The target is the ribosomal processing cysteine protease Prp from Clostridia: MVRVEIFEDDAGRIAAFQVEGHAGFGESGEDLVCAAVSVLTQTAVLGLEHHLDASPEVEVDKGRLRCTLPVLTVKNAERAEVILRTMYLGLMAIAENYDQYIQVKMRRWTGC

The starting binder is a nanobody (VHH): EVQLVESGGGLVQAGGSLRLSCVASGINVEYHIMAWYRQPPGNERDWVATIGILKTKYADSVKGRFTVSRDNAKNTLYLQMNSLEPEDTATYYCWDQNEDIWGQGTLVTVSS

Structure prediction before any mutation:
Amino acid sequence: MVRVEIFEDDAGRIAAFQVEGHAGFGESGEDLVCAAVSVLTQTAVLGLEHHLDASPEVEVDKGRLRCTLPVLTVKNAERAEVILRTMYLGLMAIAENYDQYIQVKMRRWTGC
Amino acid sequence: EVQLVESGGGLVQAGGSLRLSCVASGINVEYHIMAWYRQPPGNERDWVATIGILKTKYADSVKGRFTVSRDNAKNTLYLQMNSLEPEDTATYYCWDQNEDIWGQGTLVTVSS
Repeated sequence: MVRVEIFEDDAGRIAAFQVEGHAGFGESGEDLVCAAVSVLTQTAVLGLEHHLDASPEVEVDKGRLRCTLPVLTVKNAERAEVILRTMYLGLMAIAENYDQYIQVKMRRWTGC
Repeated sequence: EVQLVESGGGLVQAGGSLRLSCVASGINVEYHIMAWYRQPPGNERDWVATIGILKTKYADSVKGRFTVSRDNAKNTLYLQMNSLEPEDTATYYCWDQNEDIWGQGTLVTVSS
């Protein structure tokens, strides 16, 4: 089971996300969902890195990916929301058809 | 805290119509996969309809008679029920898949 947590701030914008339960390629029948989630999330990180003036904080350990936005200007915050909301919509589209392999949960962002 | 509150249930004659509402707080209904279920008296909870990011699905027993929709401005999910039959008598529940949270239900009684 791939577990995705989306952290939203008080304005309802995505401030961070975490993906857990990431498997290596070719290990199980669930590998297609893992690959799709990996492409979506890493593409979002690439988008943030190339389209913002500040880089996101990215942590990777033991099949876990965590991405946290830095403090952004208003313009860059709008760009980040578009990139991350598009990633979220893609993840939800996967979850709509493959709910036994992926779970997406919403969390409040506390700044930690 | 996530909360779902159903309303609009009541007594209606066969062939009549009702619209149920599910008012949400703590989530944004626009971006969630949500569903209606019903529990007939003395029976198990049955799936009625799901509204997702990509598509809307209906149980065969309600297709063509029931329509699920959202009003994003009111953060509300609707179930429009037409051509009601006595077998539609049940407590109707709203469900949010992302948080796995249920409302308390609203009773619909269809008399012959």

The site combines a helical face of Prp with a neighboring strand. On the helix, binder Tyr31 and Ile33 (CDR1) and Ile53, Leu54 and Lys55 (CDR2) cover a stretch from target Arg85 to Asn97. Binder Asn98 and Glu99 (CDR3) reach the strand at target Val104, Met106 and Arg107. Numbering is sequential along each chain and follows no antibody scheme.

All structures and binding effects here come from computation, not measurement. Each mutant is built on and compared with the baseline, the best design so far, and mutations always refer to the binder.

The first mutant, p.Asn28Arg + p.Glu30Gln + p.Met34Leu in CDR1, is predicted to destabilize the complex. None of the original residues holds a steady contact. Arg28 gains a salt bridge to target Glu8 and a hydrogen bond to the backbone of target Gly12, but also approaches the positive target Arg85. Positions 30 and 34 remain unengaged, so the contacts leave the cause unclear.

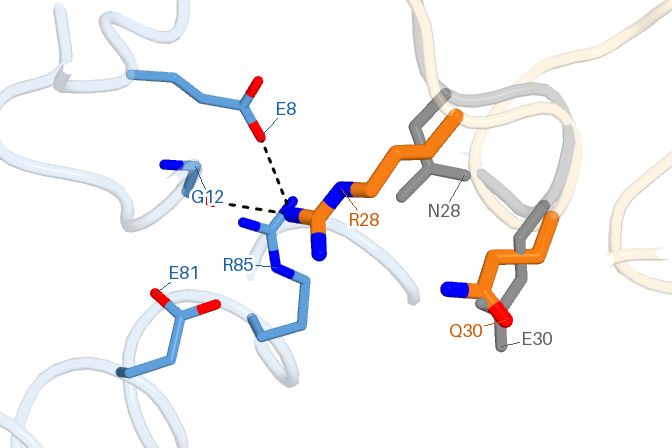
Mutations p.Asn28Arg + p.Glu30Gln are shown with target Glu8, Gly12, Glu81 and Arg85, with old side chains gray, new ones orange and target residues blue. Throughout, dashed lines are the polar contacts of just the one model drawn; some don't hold up in repeat predictions, and the text doesn't count them.

With p.Tyr31Arg + p.Gly52Asp + p.Leu54Phe, predicted affinity is much lower. In the baseline, Tyr31 lies against target Arg85, Tyr88 and Leu89, Leu54 rests on target Ala93 and Glu96, and Gly52 grazes that glutamate. The mutant cannot be placed reliably, although charge repulsion at positions 31 and 52 is a plausible problem.

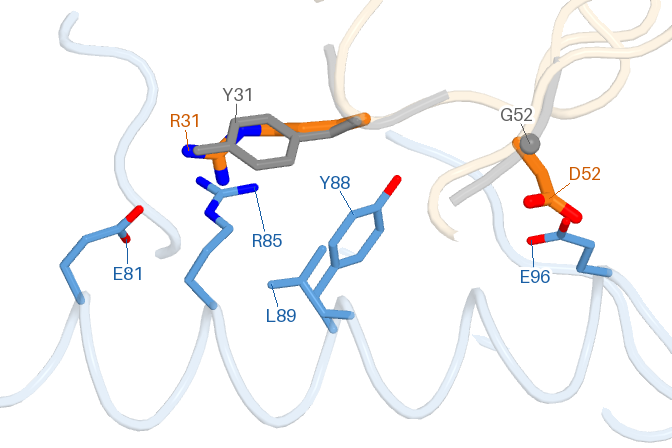
Mutations p.Tyr31Arg + p.Gly52Asp are laid onto the baseline pose beside target Arg85, Tyr88, Leu89 and Glu96.

The pair p.Gly26Asp + p.Ile53Arg leaves predicted affinity about the same. Position 26, in CDR1, stays free of lasting contact. Arg53 keeps the backbone hydrogen bond to target Glu96 but gives up isoleucine's packing against target Leu89 and Met92. New backbone bonds from CDR3 to target Lys105 and Met106 may compensate. Neither mutation is kept.

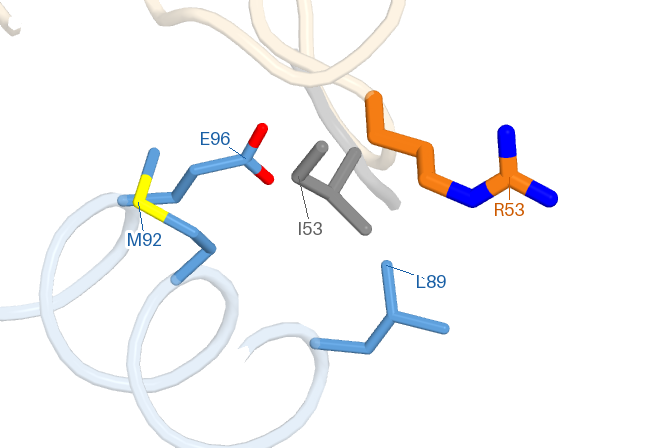
Mutation p.Ile53Arg is shown with target Leu89, Met92 and Glu96.

For p.His32Asn + p.Asn98Gln, the predicted stability of the complex is essentially unchanged. In CDR1, Asn32 turns a glancing contact with target Tyr88 into a hydrogen bond. Gln98 still bonds to that tyrosine but loses asparagine's contacts with target Met92 and Val104. Gains and losses appear to cancel, and the starting design remains the baseline.

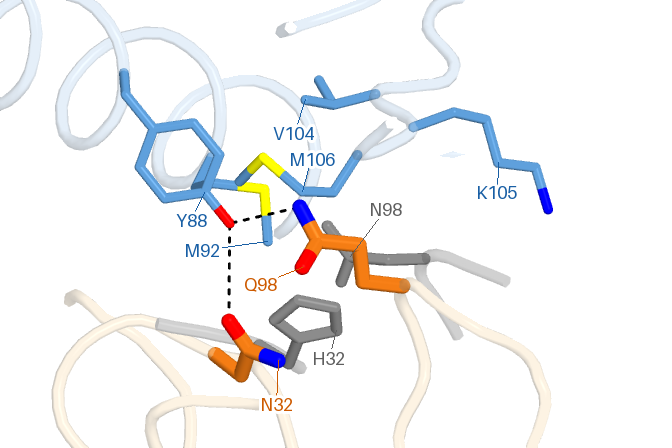
Mutations p.His32Asn + p.Asn98Gln appear with target Tyr88, Met92, Val104 and Met106.

In CDR2, p.Ile53Phe + p.Leu54Asn is predicted to destabilize the complex severely. The original aliphatic pair covers target Leu89, Met92 and Ala93. No dependable pose emerges for the mutant, but a bulky ring and a polar amide may fit this nonpolar patch poorly.

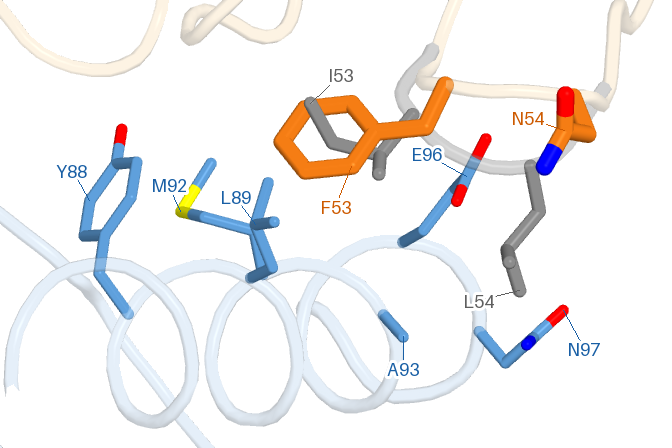
Mutations p.Ile53Phe + p.Leu54Asn are shown with target Leu89, Met92, Ala93 and Glu96.

The mutant p.Ile33Gly + p.Gly52Pro has far lower predicted affinity. Glycine removes the side chain that lies against target Met92 and Glu96, while proline restricts the backbone just before Ile53 and Leu54. Either could disturb the fit to the helix, though the mutant's placement is too uncertain to tell.

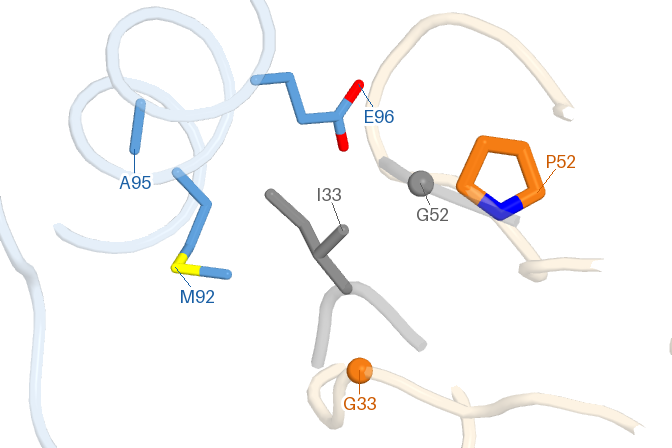
Mutations p.Ile33Gly + p.Gly52Pro appear beside target Met92, Ala95 and Glu96.

The combination p.Lys55Arg + p.Asn98Gln + p.Glu99Phe is predicted to stabilize the complex greatly and becomes the baseline. Arg55 preserves lysine's hydrogen bonds to target Glu96 and Asn97. Gln98 gives up bonds to target Tyr88 and Val104, but packs against target Met92 and Met106 and pairs backbone to backbone with the latter. Phe99 replaces a hydrogen bond to target Met106 and a salt bridge to target Arg107 with packing against both.

Elsewhere, binder His32 settles against target Met106, and the backbones of binder Gly26 and Gln97 bond to target Arg108 and Lys105, respectively. A closer fit along the strand probably explains the gain, although no single mutation can be credited.

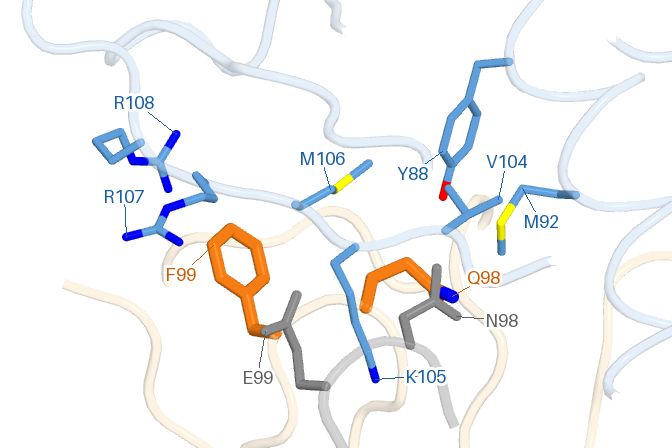
Mutations p.Asn98Gln + p.Glu99Phe are shown with target Tyr88, Met92 and Val104 through Arg108.

In CDR3, p.Phe99Asn + p.Asp100Lys lowers predicted affinity sharply. Asn99 only brushes target Met106, and the recently gained backbone bonds along the strand disappear. Position 100 shifts from a faint contact with target Lys105 to one with target Gln103. Losing the ring and putting a positive charge near a lysine may both contribute.

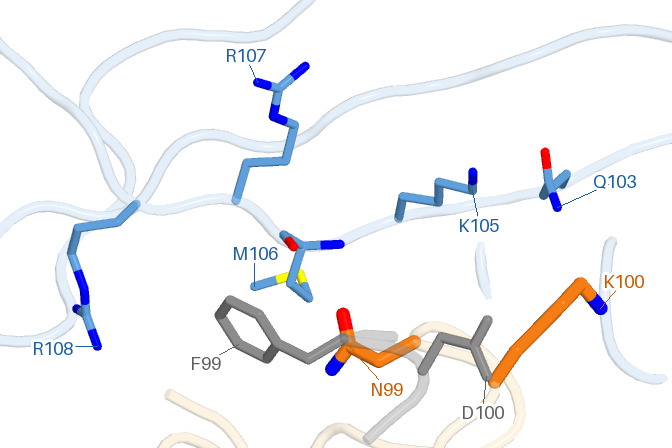
Mutations p.Phe99Asn + p.Asp100Lys appear with target Gln103, Lys105, Met106 and Arg107.

With p.Asn28Arg + p.Phe99Tyr, predicted affinity is higher, and both mutations are carried forward. Tyr99 retains the ring packing and adds a hydrogen bond to target Glu8, presumably through its hydroxyl. Previously unengaged, position 28 now forms a salt bridge with target Glu81, despite lying near target Arg85. Arg28 also occurs in the first mutant, so it does not guarantee a gain.

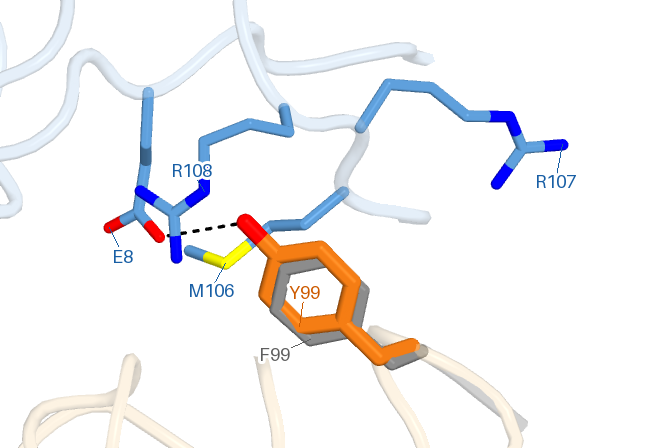
Mutation p.Phe99Tyr is shown with target Glu8, Met106, Arg107 and Arg108.

The mutant p.Arg28Tyr + p.Leu54Val + p.Tyr99Leu is predicted to destabilize the complex strongly. Tyr28 trades the salt bridge for contacts with target Ala11 and Gly12, while Val54 reproduces leucine's contacts. Leu99 holds target Met106 but loses target Glu8 and Arg107, and CDR3 backbone bonds to the strand break. This suggests that hydrophobicity alone is insufficient at position 99.

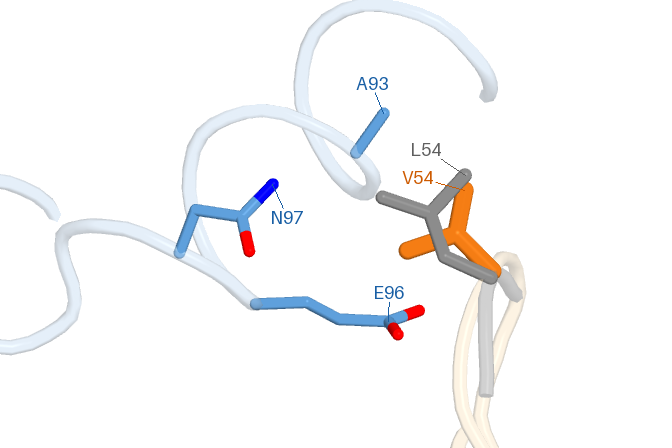
Mutation p.Leu54Val appears beside target Ala93, Glu96 and Asn97.

For p.Gln97Trp + p.Tyr99Thr in CDR3, predicted affinity is lower. Trp97 exchanges a backbone bond to target Lys105 for packing against target Met92, Ala95 and Gln103. Thr99 makes no lasting contact, and binder Gly26, His32 and Gln98 all lose interactions with the strand. The added packing seems not to repay those losses.

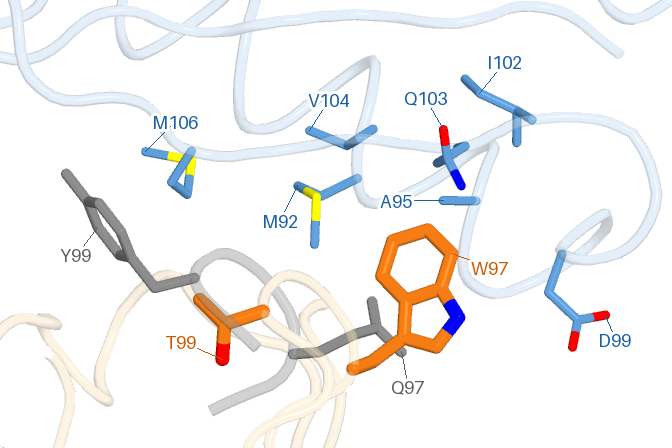
Mutations p.Gln97Trp + p.Tyr99Thr are shown with target Met92, Ala95, Gln103 and Met106.

Introducing p.Ile33Lys + p.Thr56Pro + p.Gln97Leu gives much lower predicted affinity. Lys33 scarcely reaches target Met92, which isoleucine packs against, while Leu97 keeps the backbone bond to target Lys105. Position 56 has no steady contact before or after, yet its neighbor Arg55 loses its bonds to target Glu96 and Asn97. Proline may be distorting CDR2.

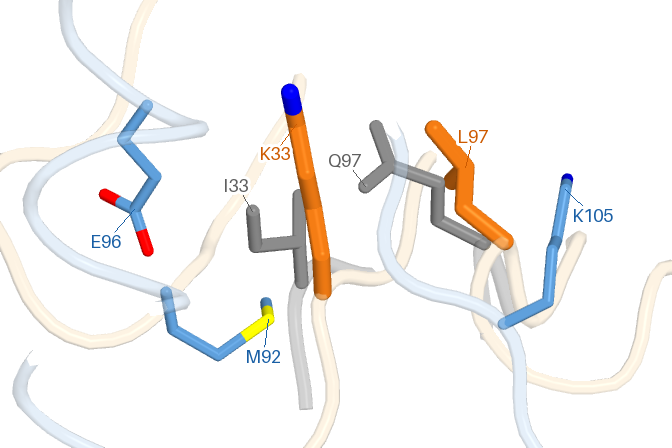
Mutations p.Ile33Lys + p.Gln97Leu appear with target Met92, Glu96 and Lys105.

The pair p.Ile53Leu + p.Tyr99Asp is predicted to destabilize the complex greatly. Leu53 keeps target Met92 and Glu96 but loses target Leu89. Asp99 retains only a trace of tyrosine's contact with target Met106, and binder Gly26, Arg28 and Gln97 lose polar interactions. A short carboxylate is probably a poor substitute for a ring near the acidic target Glu8.

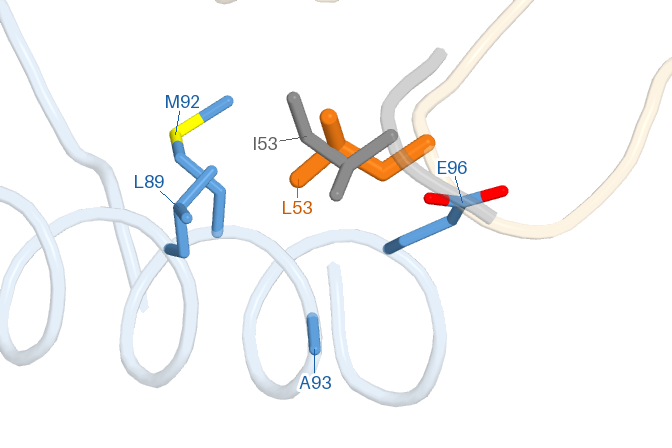
Mutation p.Ile53Leu is shown with target Leu89, Met92, Ala93 and Glu96.

With p.Ile53Glu + p.Leu54Phe + p.Tyr99Lys, predicted affinity falls steeply. Glu53 keeps its backbone bond but no longer covers target Leu89 and Met92, whereas Phe54 matches leucine's contacts. Lys99 lies on target Met106 without engaging target Glu8 or Arg107. Both charged replacements sacrifice packing, a likely source of the loss.

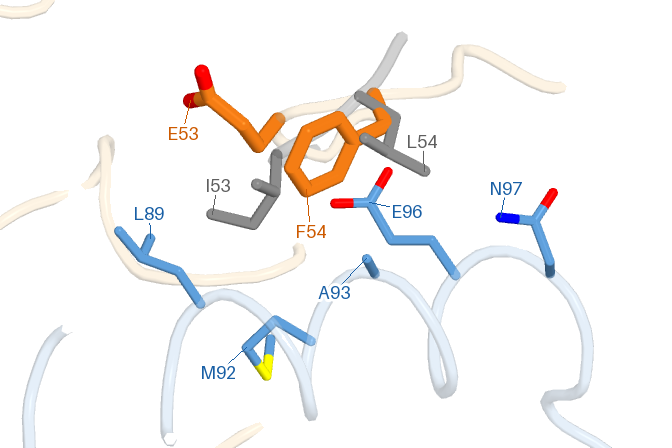
Mutations p.Ile53Glu + p.Leu54Phe appear beside target Leu89, Met92, Ala93 and Glu96.

The mutant p.Ile33Lys + p.Asp100Glu is predicted to stabilize the complex and becomes the baseline. Lys33 again loses most of the contact with target Met92. Asp100 has no steady partner, but glutamate, one methylene longer, packs against target Lys105 and forms a salt bridge with it. That reach is a plausible explanation, though it is not tested alone. The result also suggests that Lys33 by itself does not account for the loss in the Pro56 mutant.

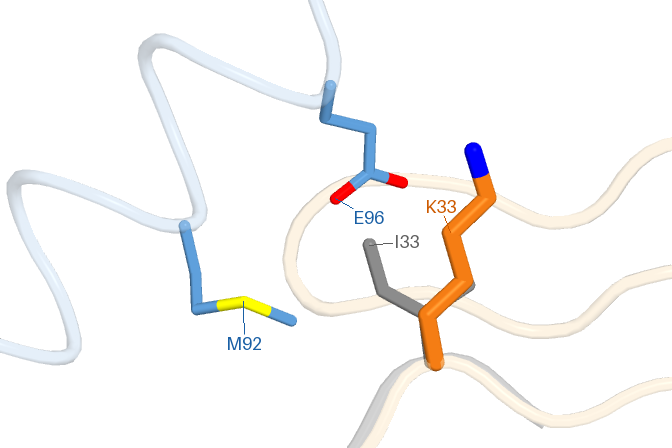
Mutation p.Ile33Lys is shown with target Met92 and Glu96.

For p.Tyr31Trp + p.Tyr99Asp, predicted affinity is far lower. Trp31 preserves tyrosine's contacts and adds packing against target Tyr88, though binder Ile53 loses target Leu89. Asp99 again gives up nearly all the ring's contacts, and CDR3 bonds to target Val104 and Lys105 vanish. Since both Asp99 mutants fare badly, that mutation is the stronger suspect.

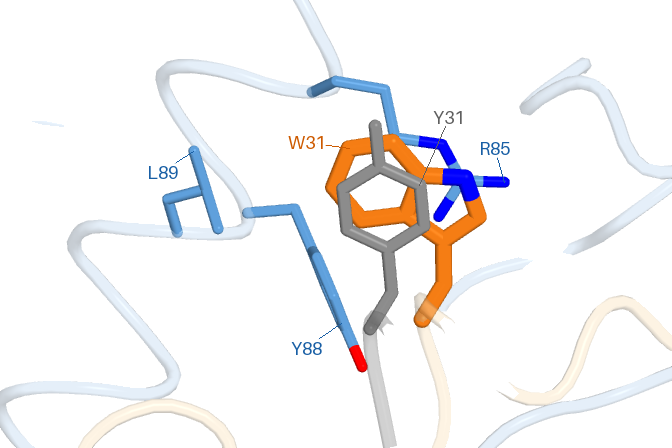
Mutation p.Tyr31Trp appears with target Arg85, Tyr88 and Leu89.

In CDR1, p.Tyr31Val + p.His32Trp is predicted to destabilize the complex severely. In the baseline, Tyr31 rests on the helix and His32 on target Met106. Valine may cover too little and tryptophan may crowd the strand, but without a trustworthy pose this remains conjecture.

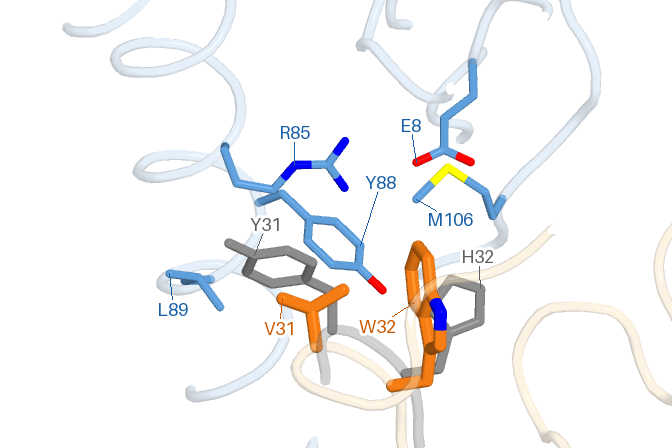
Mutations p.Tyr31Val + p.His32Trp are shown with target Arg85, Tyr88, Leu89 and Met106.

The best design overall carries p.Asn28Arg + p.Ile33Lys + p.Lys55Arg + p.Asn98Gln + p.Glu99Tyr + p.Asp100Glu. Its predicted affinity is much higher than that of the starting nanobody, and its interface is modelled with confidence.

Its sequence is: EVQLVESGGGLVQAGGSLRLSCVASGIRVEYHKMAWYRQPPGNERDWVATIGILRTKYADSVKGRFTVSRDNAKNTLYLQMNSLEPEDTATYYCWDQQYEIWGQGTLVTVSS

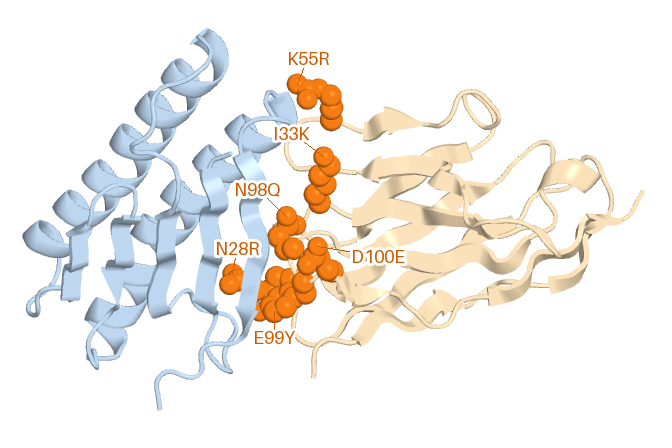
The whole final complex is shown with the target pale blue, the binder pale orange and the side chains that differ from the start as orange spheres.

The predictions favor a binder that covers the nonpolar face of Prp's helix while pairing with the adjacent strand. Because every mutant combines mutations, the preferences at individual positions are inferences. On the helix, they point to an aromatic residue at binder position 31 against target Arg85 and Leu89, and to aliphatic Ile53 and Leu54 over target Leu89, Met92 and Ala93. The CDR2 backbone bonds to target Glu96, and either lysine or arginine at position 55 reaches target Asn97.

On the strand, the favored arrangement has backbone bonds from binder Gly26, Gln97 and Gln98, with an aromatic ring at position 99 across target Met106 and Arg107. Tyrosine there can also bond to target Glu8. Long, complementary charges complete the interface, with binder Glu100 meeting target Lys105 and binder Arg28 meeting target Glu81. The predictions disfavor designs that lose the ring at position 31 or 99, put a positive charge at 100, replace Gly52, alter Ile53 and Leu54 together, or introduce proline into CDR2.